The target is the TrmB N-terminal domain-containing transcription regulator of a Thermoprotei archaeon, possibly just one domain of the full protein. Its site spans helices, strands and connecting loops, mixing hydrophobic patches with charged side chains.

Target: MGEKSMTIPTDENKNKRDIDKLQLIKCIYNLNDLDIKVYKALTELRGATVKELAEKLNYSRSSIQKSLYKLISHKLVERKKILGKRNYKYLYYPLPFTISPEIKKAAKEILGIEL

Starting antibody Fv: VH: QVQLQQSGPGLVKPSGTLSLTCAVSGASLTIFDWYSWVRQSPGRGLEWIGGIDYDGTTDYSPSLKSRVTMSVDQPKNQFSLHLTSVTAADTAVYYCARTDANSDYWGQGTLVTVSS VL: DIQLTQSPSSLSVSVGDRVTITCRASQAIGYALAWYQQKPGKAPKLLLYAAVVLASGVPSRFSGSGSGTDFTLTISSLQPEDFATYYCQHYYTGSFFGGGTKVEIK

The two are predicted to dock like this:
Amino acid sequence: MGEKSMTIPTDENKNKRDIDKLQLIKCIYNLNDLDIKVYKALTELRGATVKELAEKLNYSRSSIQKSLYKLISHKLVERKKILGKRNYKYLYYPLPFTISPEIKKAAKEILGIEL
Amino acid sequence: QVQLQQSGPGLVKPSGTLSLTCAVSGASLTIFDWYSWVRQSPGRGLEWIGGIDYDGTTDYSPSLKSRVTMSVDQPKNQFSLHLTSVTAADTAVYYCARTDANSDYWGQGTLVTVSS
Amino acid sequence: DIQLTQSPSSLSVSVGDRVTITCRASQAIGYALAWYQQKPGKAPKLLLYAAVVLASGVPSRFSGSGSGTDFTLTISSLQPEDFATYYCQHYYTGSFFGGGTKVEIK
Repeated sequence: MGEKSMTIPTDENKNKRDIDKLQLIKCIYNLNDLDIKVYKALTELRGATVKELAEKLNYSRSSIQKSLYKLISHKLVERKKILGKRNYKYLYYPLPFTISPEIKKAAKEILGIEL
Repeated sequence: QVQLQQSGPGLVKPSGTLSLTCAVSGASLTIFDWYSWVRQSPGRGLEWIGGIDYDGTTDYSPSLKSRVTMSVDQPKNQFSLHLTSVTAADTAVYYCARTDANSDYWGQGTLVTVSS
Repeated sequence: DIQLTQSPSSLSVSVGDRVTITCRASQAIGYALAWYQQKPGKAPKLLLYAAVVLASGVPSRFSGSGSGTDFTLTISSLQPEDFATYYCQHYYTGSFFGGGTKVEIK
């Protein structure tokens, strides 16, 4: 039963454990790869407009906006209206990434992952 | 509750290597945080040395890039600075910092003196 | 490299004064600018990030404005605890600190 399993540790398994942490977080928040890229770009810039994110990440503004709305719904991003030359625009900025204590406990006890 | 504790020698010989470690404690997510080193000497104000993310991606100050190496030790929740070929110009207070989305957390500072 | 030029290098002011400090970037950096306060013997303390966003726990008398190349930190009514050195920092590509502005009691 177990001899076909991936039970033998390797350097590849150690790297997979780090990837498993990110994959677990993506599952918990229903985040795709673009959402992670957008959030990480915001943590580096500490705030950006949709235009700036689209240019930095080489994605359409509509894709970036969809990702930002999802991140806002999870309380991972906030926005502030700022005065432009002719119109208002939004500055999007990240909020700290938080995970409920119950999920942190389960990840540690069941998977050995410190979130 | 996030705290940064610096460790490492405060005295380094010329042409030697300055090595500092910053230990992060508290419940936090390290995969989205940015970890940096900043130094300050009396005549130079604040100087960014470089930064490193969870995955080990680095960005170094152009003026120090040839002499600086940073690393992250995820299991120990630590990140480190190595600066080679030091001279008296590298004498400074060194700070580690962790940037999460809307906050900075700073170490206590370590005075490193480069002297024979 | 993107340089930051802060002005003035020092100010002599009184409690209650309105204080304005400027920071100019050599190239456009969008909103990727932070302001820090530092007192002797202490680590810098974040005041604002993204040019205009007040950091948590920072009094509302502090405000930031600007984008692109020209940025301003304003203290609307200086308090005794505000005598310190102030630094701007960009993090658009790499990072760089301004030279600092020392705010001293007149």

All structures and binding effects here are computed, not measured. Numbering is sequential along each chain, and the parent is always the best design so far.

Initially, heavy-chain I31 lies against target L22 and I25, and heavy-chain F32 against target I36, Y39 and F97. Heavy-chain T99, D100 and D104 and light-chain Y49 and Y91 surround target R46.

## Mutant 1

For heavy-chain I to K at position 31, W to I at 34 and D to E at 100, the model expects binding to fall sharply. No reliable complex emerges. Lysine may suit target L22 and I25 poorly, but the cause is unresolved.

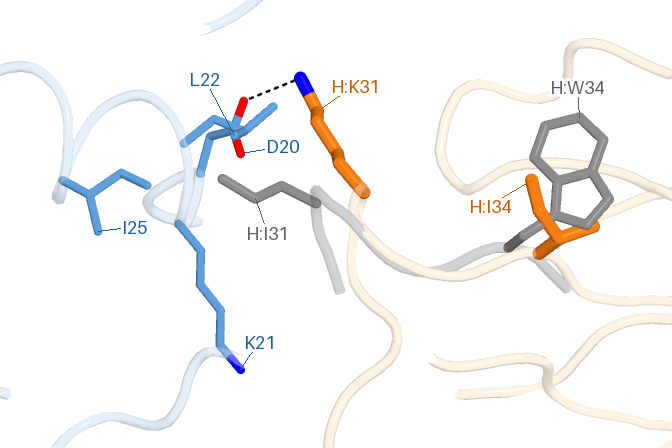
Heavy-chain I31K and W34I near target L22 and I25, with old side chains gray, new ones orange and target residues blue. The close-ups each come from a single predicted structure, whose polar contacts are dashed; a bond that most other predictions lack is treated as absent in the text.

## Mutant 2

With heavy-chain F to L at position 32 and Y to W at 54, plus light-chain A to T at 50, predicted binding suffers badly. L32 trades target I36 for K40, W54 meets target K21, and T50 hydrogen-bonds to the target R46 backbone. Losing the ring at 32 may outweigh these gains.

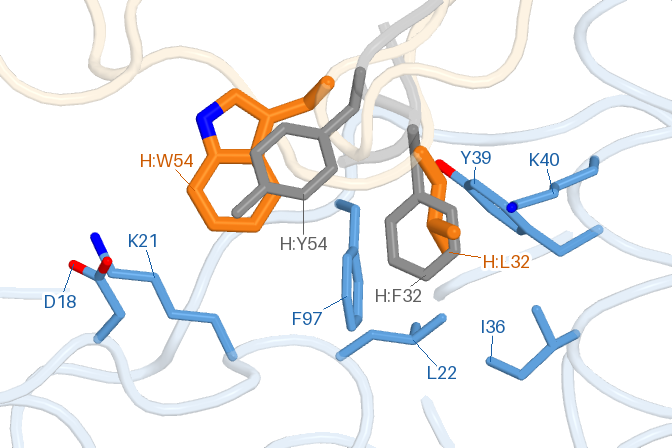
Heavy-chain F32L and Y54W with target K21, I36, Y39 and F97.

## Mutant 3

The mutant with heavy-chain A to M at position 101 and D to L at 104, plus light-chain Y to W at 31, is predicted to bind far worse than the parent. Its placement is uncertain. Leucine cannot keep the salt bridge to target R46, and methionine may crowd target P94 through P96.

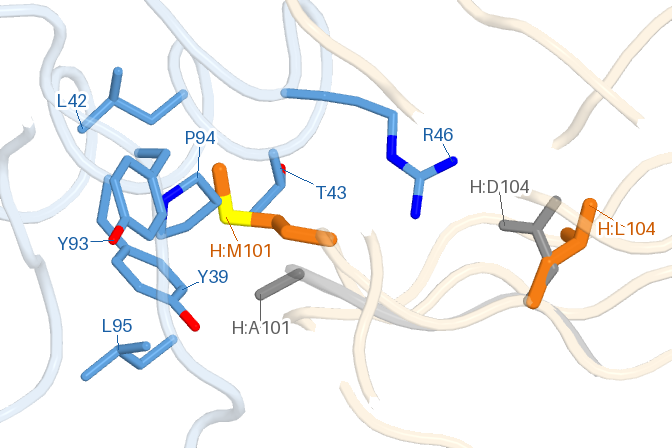
Heavy-chain A101M and D104L, laid onto the parent's pose, near target R46, P94 and L95.

## Mutant 4

Given heavy-chain T to K at position 30, F to V at 32 and A to L at 101, the modelled antibody binds much less readily. K30 pairs with target D18, but V32 leaves the hydrophobic patch for T43, and L101 loses target P96. The antibody shifts, breaking salt bridges to target K40 and R46.

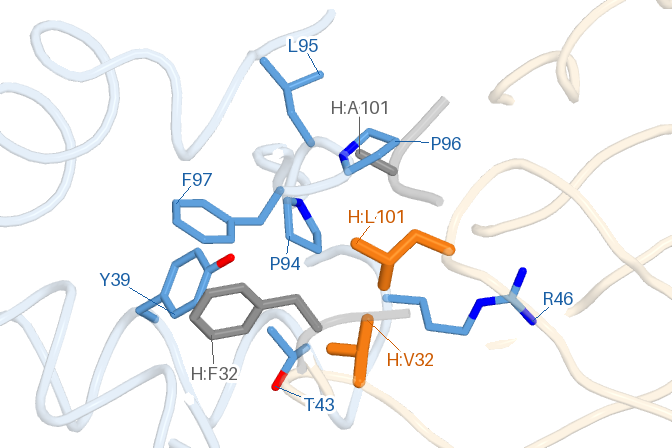
Heavy-chain A101L and F32V with target Y39, T43, P94 and P96.

## Mutant 5

After heavy-chain I to Q at position 31 and F to I at 32, plus light-chain Y to W at 49, computed binding drops steeply. The complex is too uncertain to interpret, though both heavy-chain mutations remove hydrophobic surface that the parent uses.

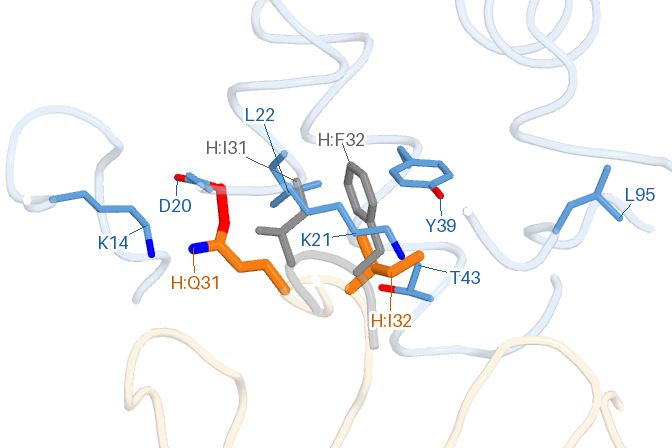
Heavy-chain F32I and I31Q near target L22 and Y39.

## Mutant 6

Heavy-chain F to M at position 32 and T to W at 99, with light-chain Y to Q at 31, bring a large predicted affinity loss. No dependable pose results. Tryptophan may overfill the space beside target R46, while glutamine replaces a ring resting on target I82 and L91.

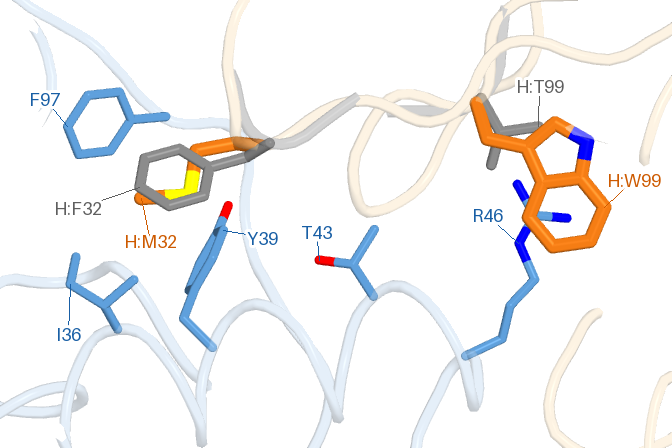
Heavy-chain F32M and T99W near target Y39, R46 and F97.

## Mutant 7

For heavy-chain T to S at position 30 and I to A at 31, plus light-chain G to E at 30, expected binding falls a long way. The model cannot settle the complex. Alanine may be too short for target L22 and I25, and glutamate could repel target E52.

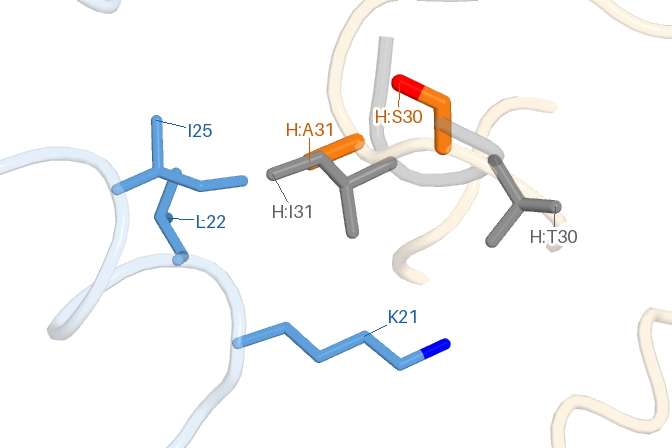
Heavy-chain I31A and T30S near target K21, L22 and I25.

## Mutant 8

With heavy-chain F to W at position 32 and W to I at 34, plus light-chain V to R at 53, predicted binding improves. W32 keeps phenylalanine's partners using a broader ring, and the previously idle position 34 reaches target E44. R53 retains target Y93 and adds a salt bridge to E78. Backbone hydrogen bonds to target R46 and K80 are lost, but this becomes the parent.

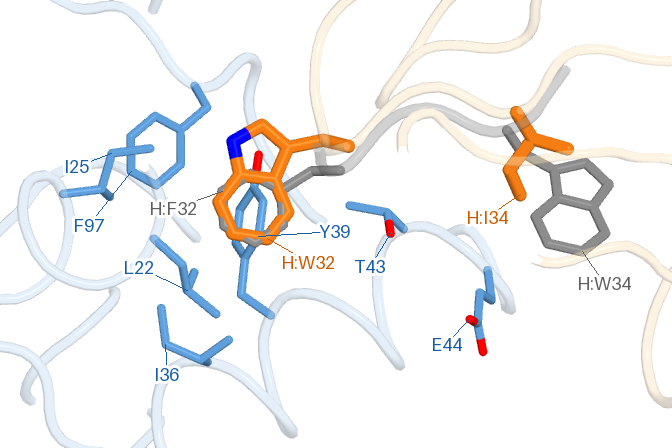
Heavy-chain F32W and W34I with target I36, Y39, E44 and F97.

## Mutant 9

According to the prediction, heavy-chain I to K at position 31 and D to E at 100, with light-chain Y to L at 91, give far worse binding. The pose moves: K31 touches target L22, E100 only grazes R46, and L91 exchanges target R46 for E44. Lysine at 31 is again a suspect.

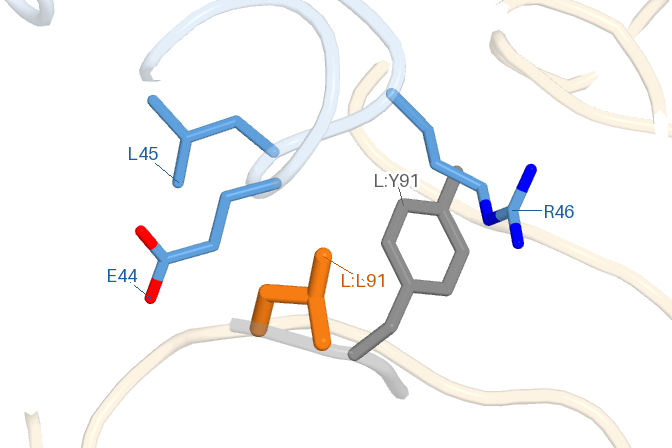
Light-chain Y91L with target E44, L45 and R46.

## Mutant 10

Carrying light-chain G to S at position 30, Y to F at 31 and Y to L at 91, the modelled antibody binds much as before. S30 hydrogen-bonds to target E52, while F31 loses target T49 and E52, and L91 loses R46. Gains and losses may cancel, and the parent stays.

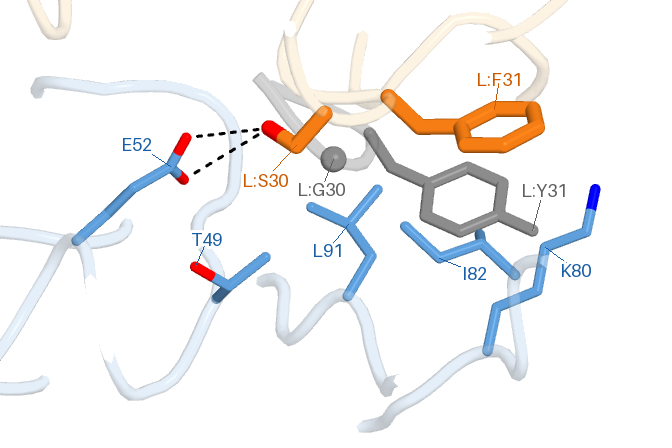
Light-chain Y31F and G30S near target T49, E52 and I82, with the parent laid onto the new pose.

## Mutant 11

After heavy-chain T to V at position 99, with light-chain R to P at 53 and Y to L at 92, modelled binding plunges. There is no trustworthy pose. Proline cannot pair with target E78 and may distort CDR-L2.

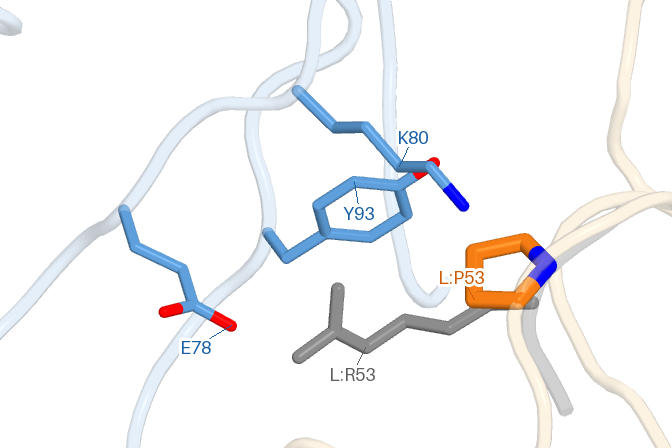
Light-chain R53P near target E78, K80 and Y93.

## Mutant 12

Heavy-chain D to E at position 100, with light-chain V to D at 52 and Y to L at 91, brings a predicted affinity gain. D52 turns a marginal contact into a salt bridge with target K80. E100 restores a backbone hydrogen bond to target R46, though L91 and heavy-chain T99 and D104 loosen their hold there. Mutant 9 shares E100 and L91, so the difference points to adding D52, keeping heavy-chain I31, or both. This is the new parent.

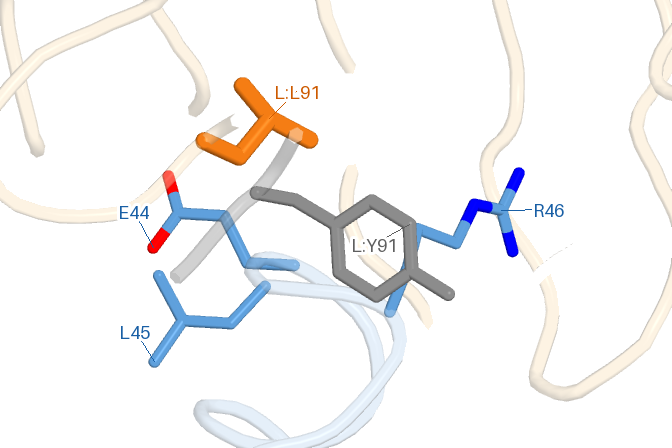
Light-chain Y91L near target E44, L45 and R46, with the previous parent laid onto the new pose.

## Mutant 13

For heavy-chain W to F at position 32, with light-chain D to V at 52 and L to Y at 91, the model expects binding to fall. F32 regains target I36 and Y91 regains R46, but the salt bridge to target K80 disappears. The pose also shifts, pulling heavy-chain I34 off target K40 and E44.

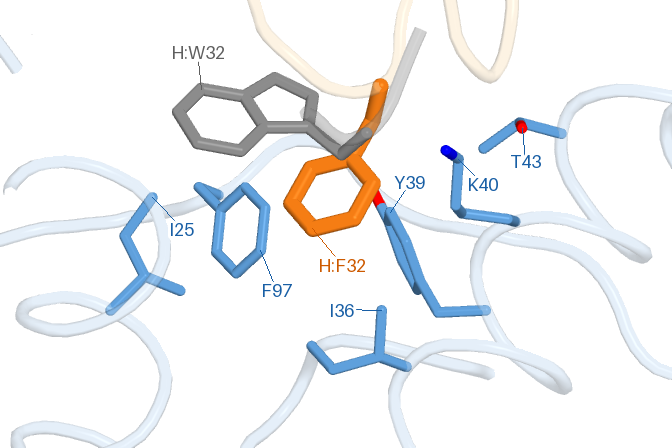
Heavy-chain W32F with target I25, I36, Y39 and F97.

## Mutant 14

With heavy-chain E to Y at position 100, plus light-chain Y to V at 31 and Y to R at 49, predicted binding suffers greatly. Y100 reaches target P96 and F97, but V31 abandons target I82 and L91. R49 loses target Y93 and, despite a hydrogen bond, puts positive charge beside R46. Heavy-chain D59 also loses its salt bridge to target K56.

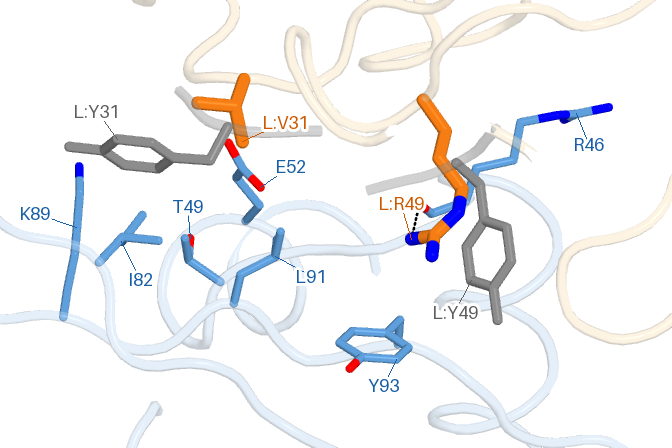
Light-chain Y31V and Y49R with target R46, I82, L91 and Y93.

## Mutant 15

The mutant with heavy-chain W to R at position 32 and D to S at 104, plus light-chain Y to F at 49, is predicted to bind worse. F49 keeps tyrosine's partners, and position 104 remains marginal. R32 loses target I25 and brings charge to a hydrophobic patch, a plausible cost. Light-chain R53 also releases target E78.

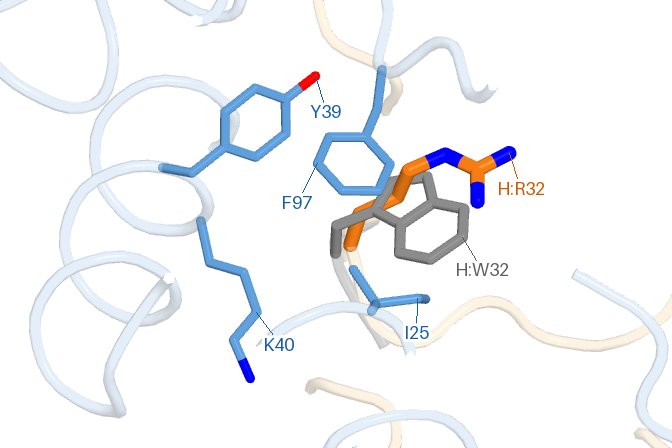
Heavy-chain W32R with target I25, Y39 and F97.

## Mutant 16

Given heavy-chain W to F at position 32 and T to P at 58, plus light-chain R to I at 53, the modelled antibody binds about as before. F32 swaps target I25 for I36, P58 makes no steady contact, and I53 keeps target Y93 without E78. The parent stays, and phenylalanine's tolerance here suggests that mutant 13 suffered through its light chain.

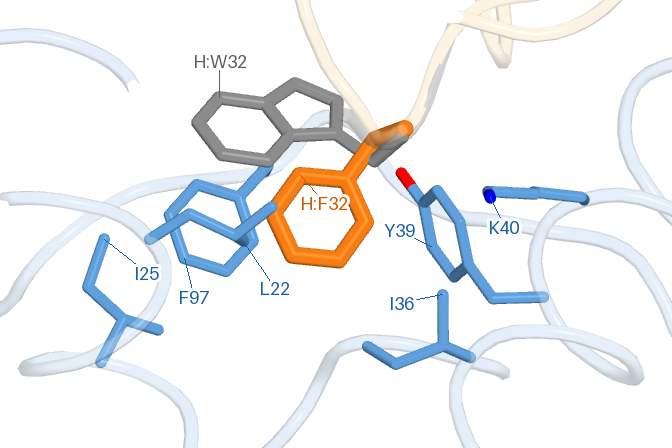
Heavy-chain W32F with target I25, I36, Y39 and F97.

## Mutant 17

After heavy-chain W to Y at position 32, with light-chain Y to W at 31 and R to Y at 53, computed binding drops. Y32 trades target I25 for L22, while both new light-chain rings touch target K80. The E78 salt bridge goes, but mutant 16 tolerated that, so the contacts leave this decline unexplained.

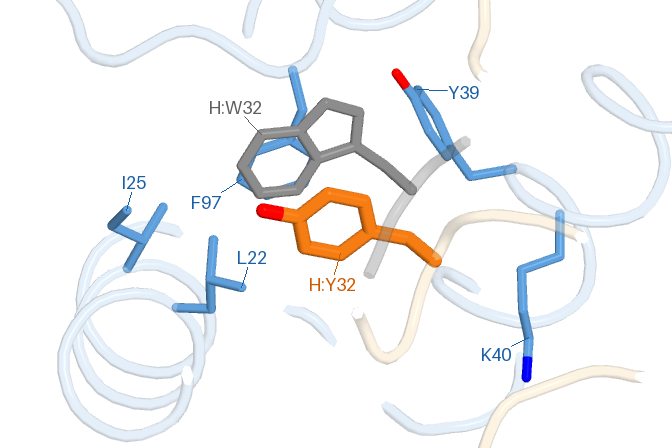
Heavy-chain W32Y with target L22, I25, Y39 and F97.

## Mutant 18

Light-chain G to S at position 30, Y to D at 31 and G to L at 94 bring a predicted affinity gain. S30 hydrogen-bonds to target E52, and D31 pairs with target K80 while keeping I82 and L91. L94 makes no steady contact. Heavy-chain D104 and light-chain Y36 now engage target R46. Better charge matching is a plausible explanation, and all three mutations are kept.

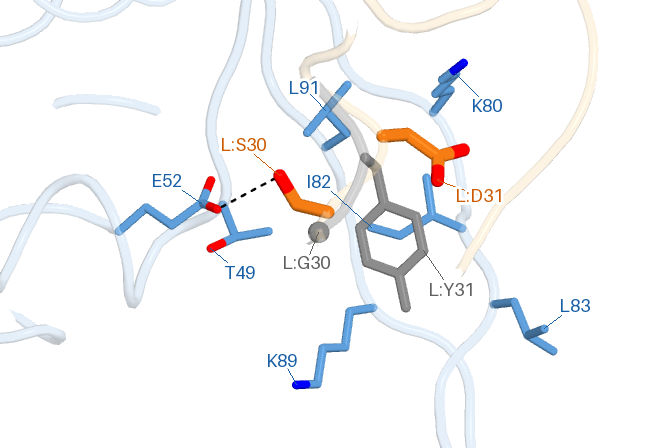
Light-chain Y31D and G30S with target E52, K80, I82 and L91.

## What the target wants

Mutant 18 is the overall best, with a confidently modelled interface and far better predicted binding than the start. It carries heavy-chain W32, I34 and E100, and light-chain S30, D31, D52, R53, L91 and L94.

Final design: VH: QVQLQQSGPGLVKPSGTLSLTCAVSGASLTIWDIYSWVRQSPGRGLEWIGGIDYDGTTDYSPSLKSRVTMSVDQPKNQFSLHLTSVTAADTAVYYCARTEANSDYWGQGTLVTVSS VL: DIQLTQSPSSLSVSVGDRVTITCRASQAISDALAWYQQKPGKAPKLLLYAADRLASGVPSRFSGSGSGTDFTLTISSLQPEDFATYYCQHLYTLSFFGGGTKVEIK

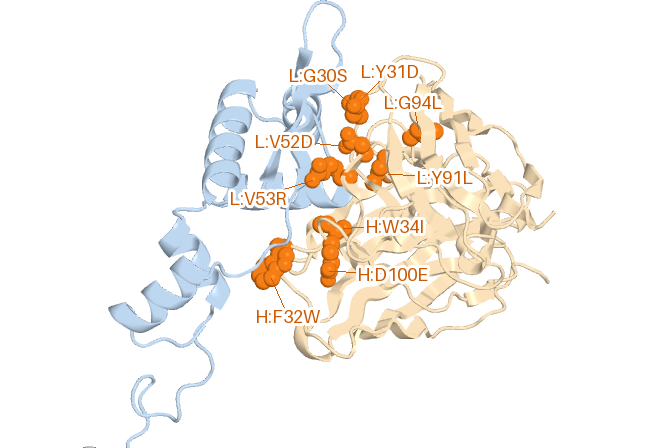
The final complex, with the target pale blue, the binder pale orange and side chains that differ from the start as orange spheres.

The predictions favor enclosing target R46 with heavy-chain D104, CDR-H3 backbone hydrogen bonds, and light-chain Y36 and Y49. Target L22, Y39 and F97 suit isoleucine at heavy-chain 31 and tryptophan or phenylalanine at 32.

Around these, the model favors acids facing the target's lysines: light-chain D31 and D52 at K80, heavy-chain D53 and D55 at K40, and heavy-chain D59 at K56. Light-chain S30 offers target E52 a hydroxyl, while light-chain 53 covers target Y93 as either arginine or isoleucine.

Since mutations always come in groups, the warnings are inferences. The predictions discourage polar or tiny residues at heavy-chain 31, nonaromatic ones at 32, extra bulk at 99 and 101, replacing light-chain Y49, and proline at light-chain 53.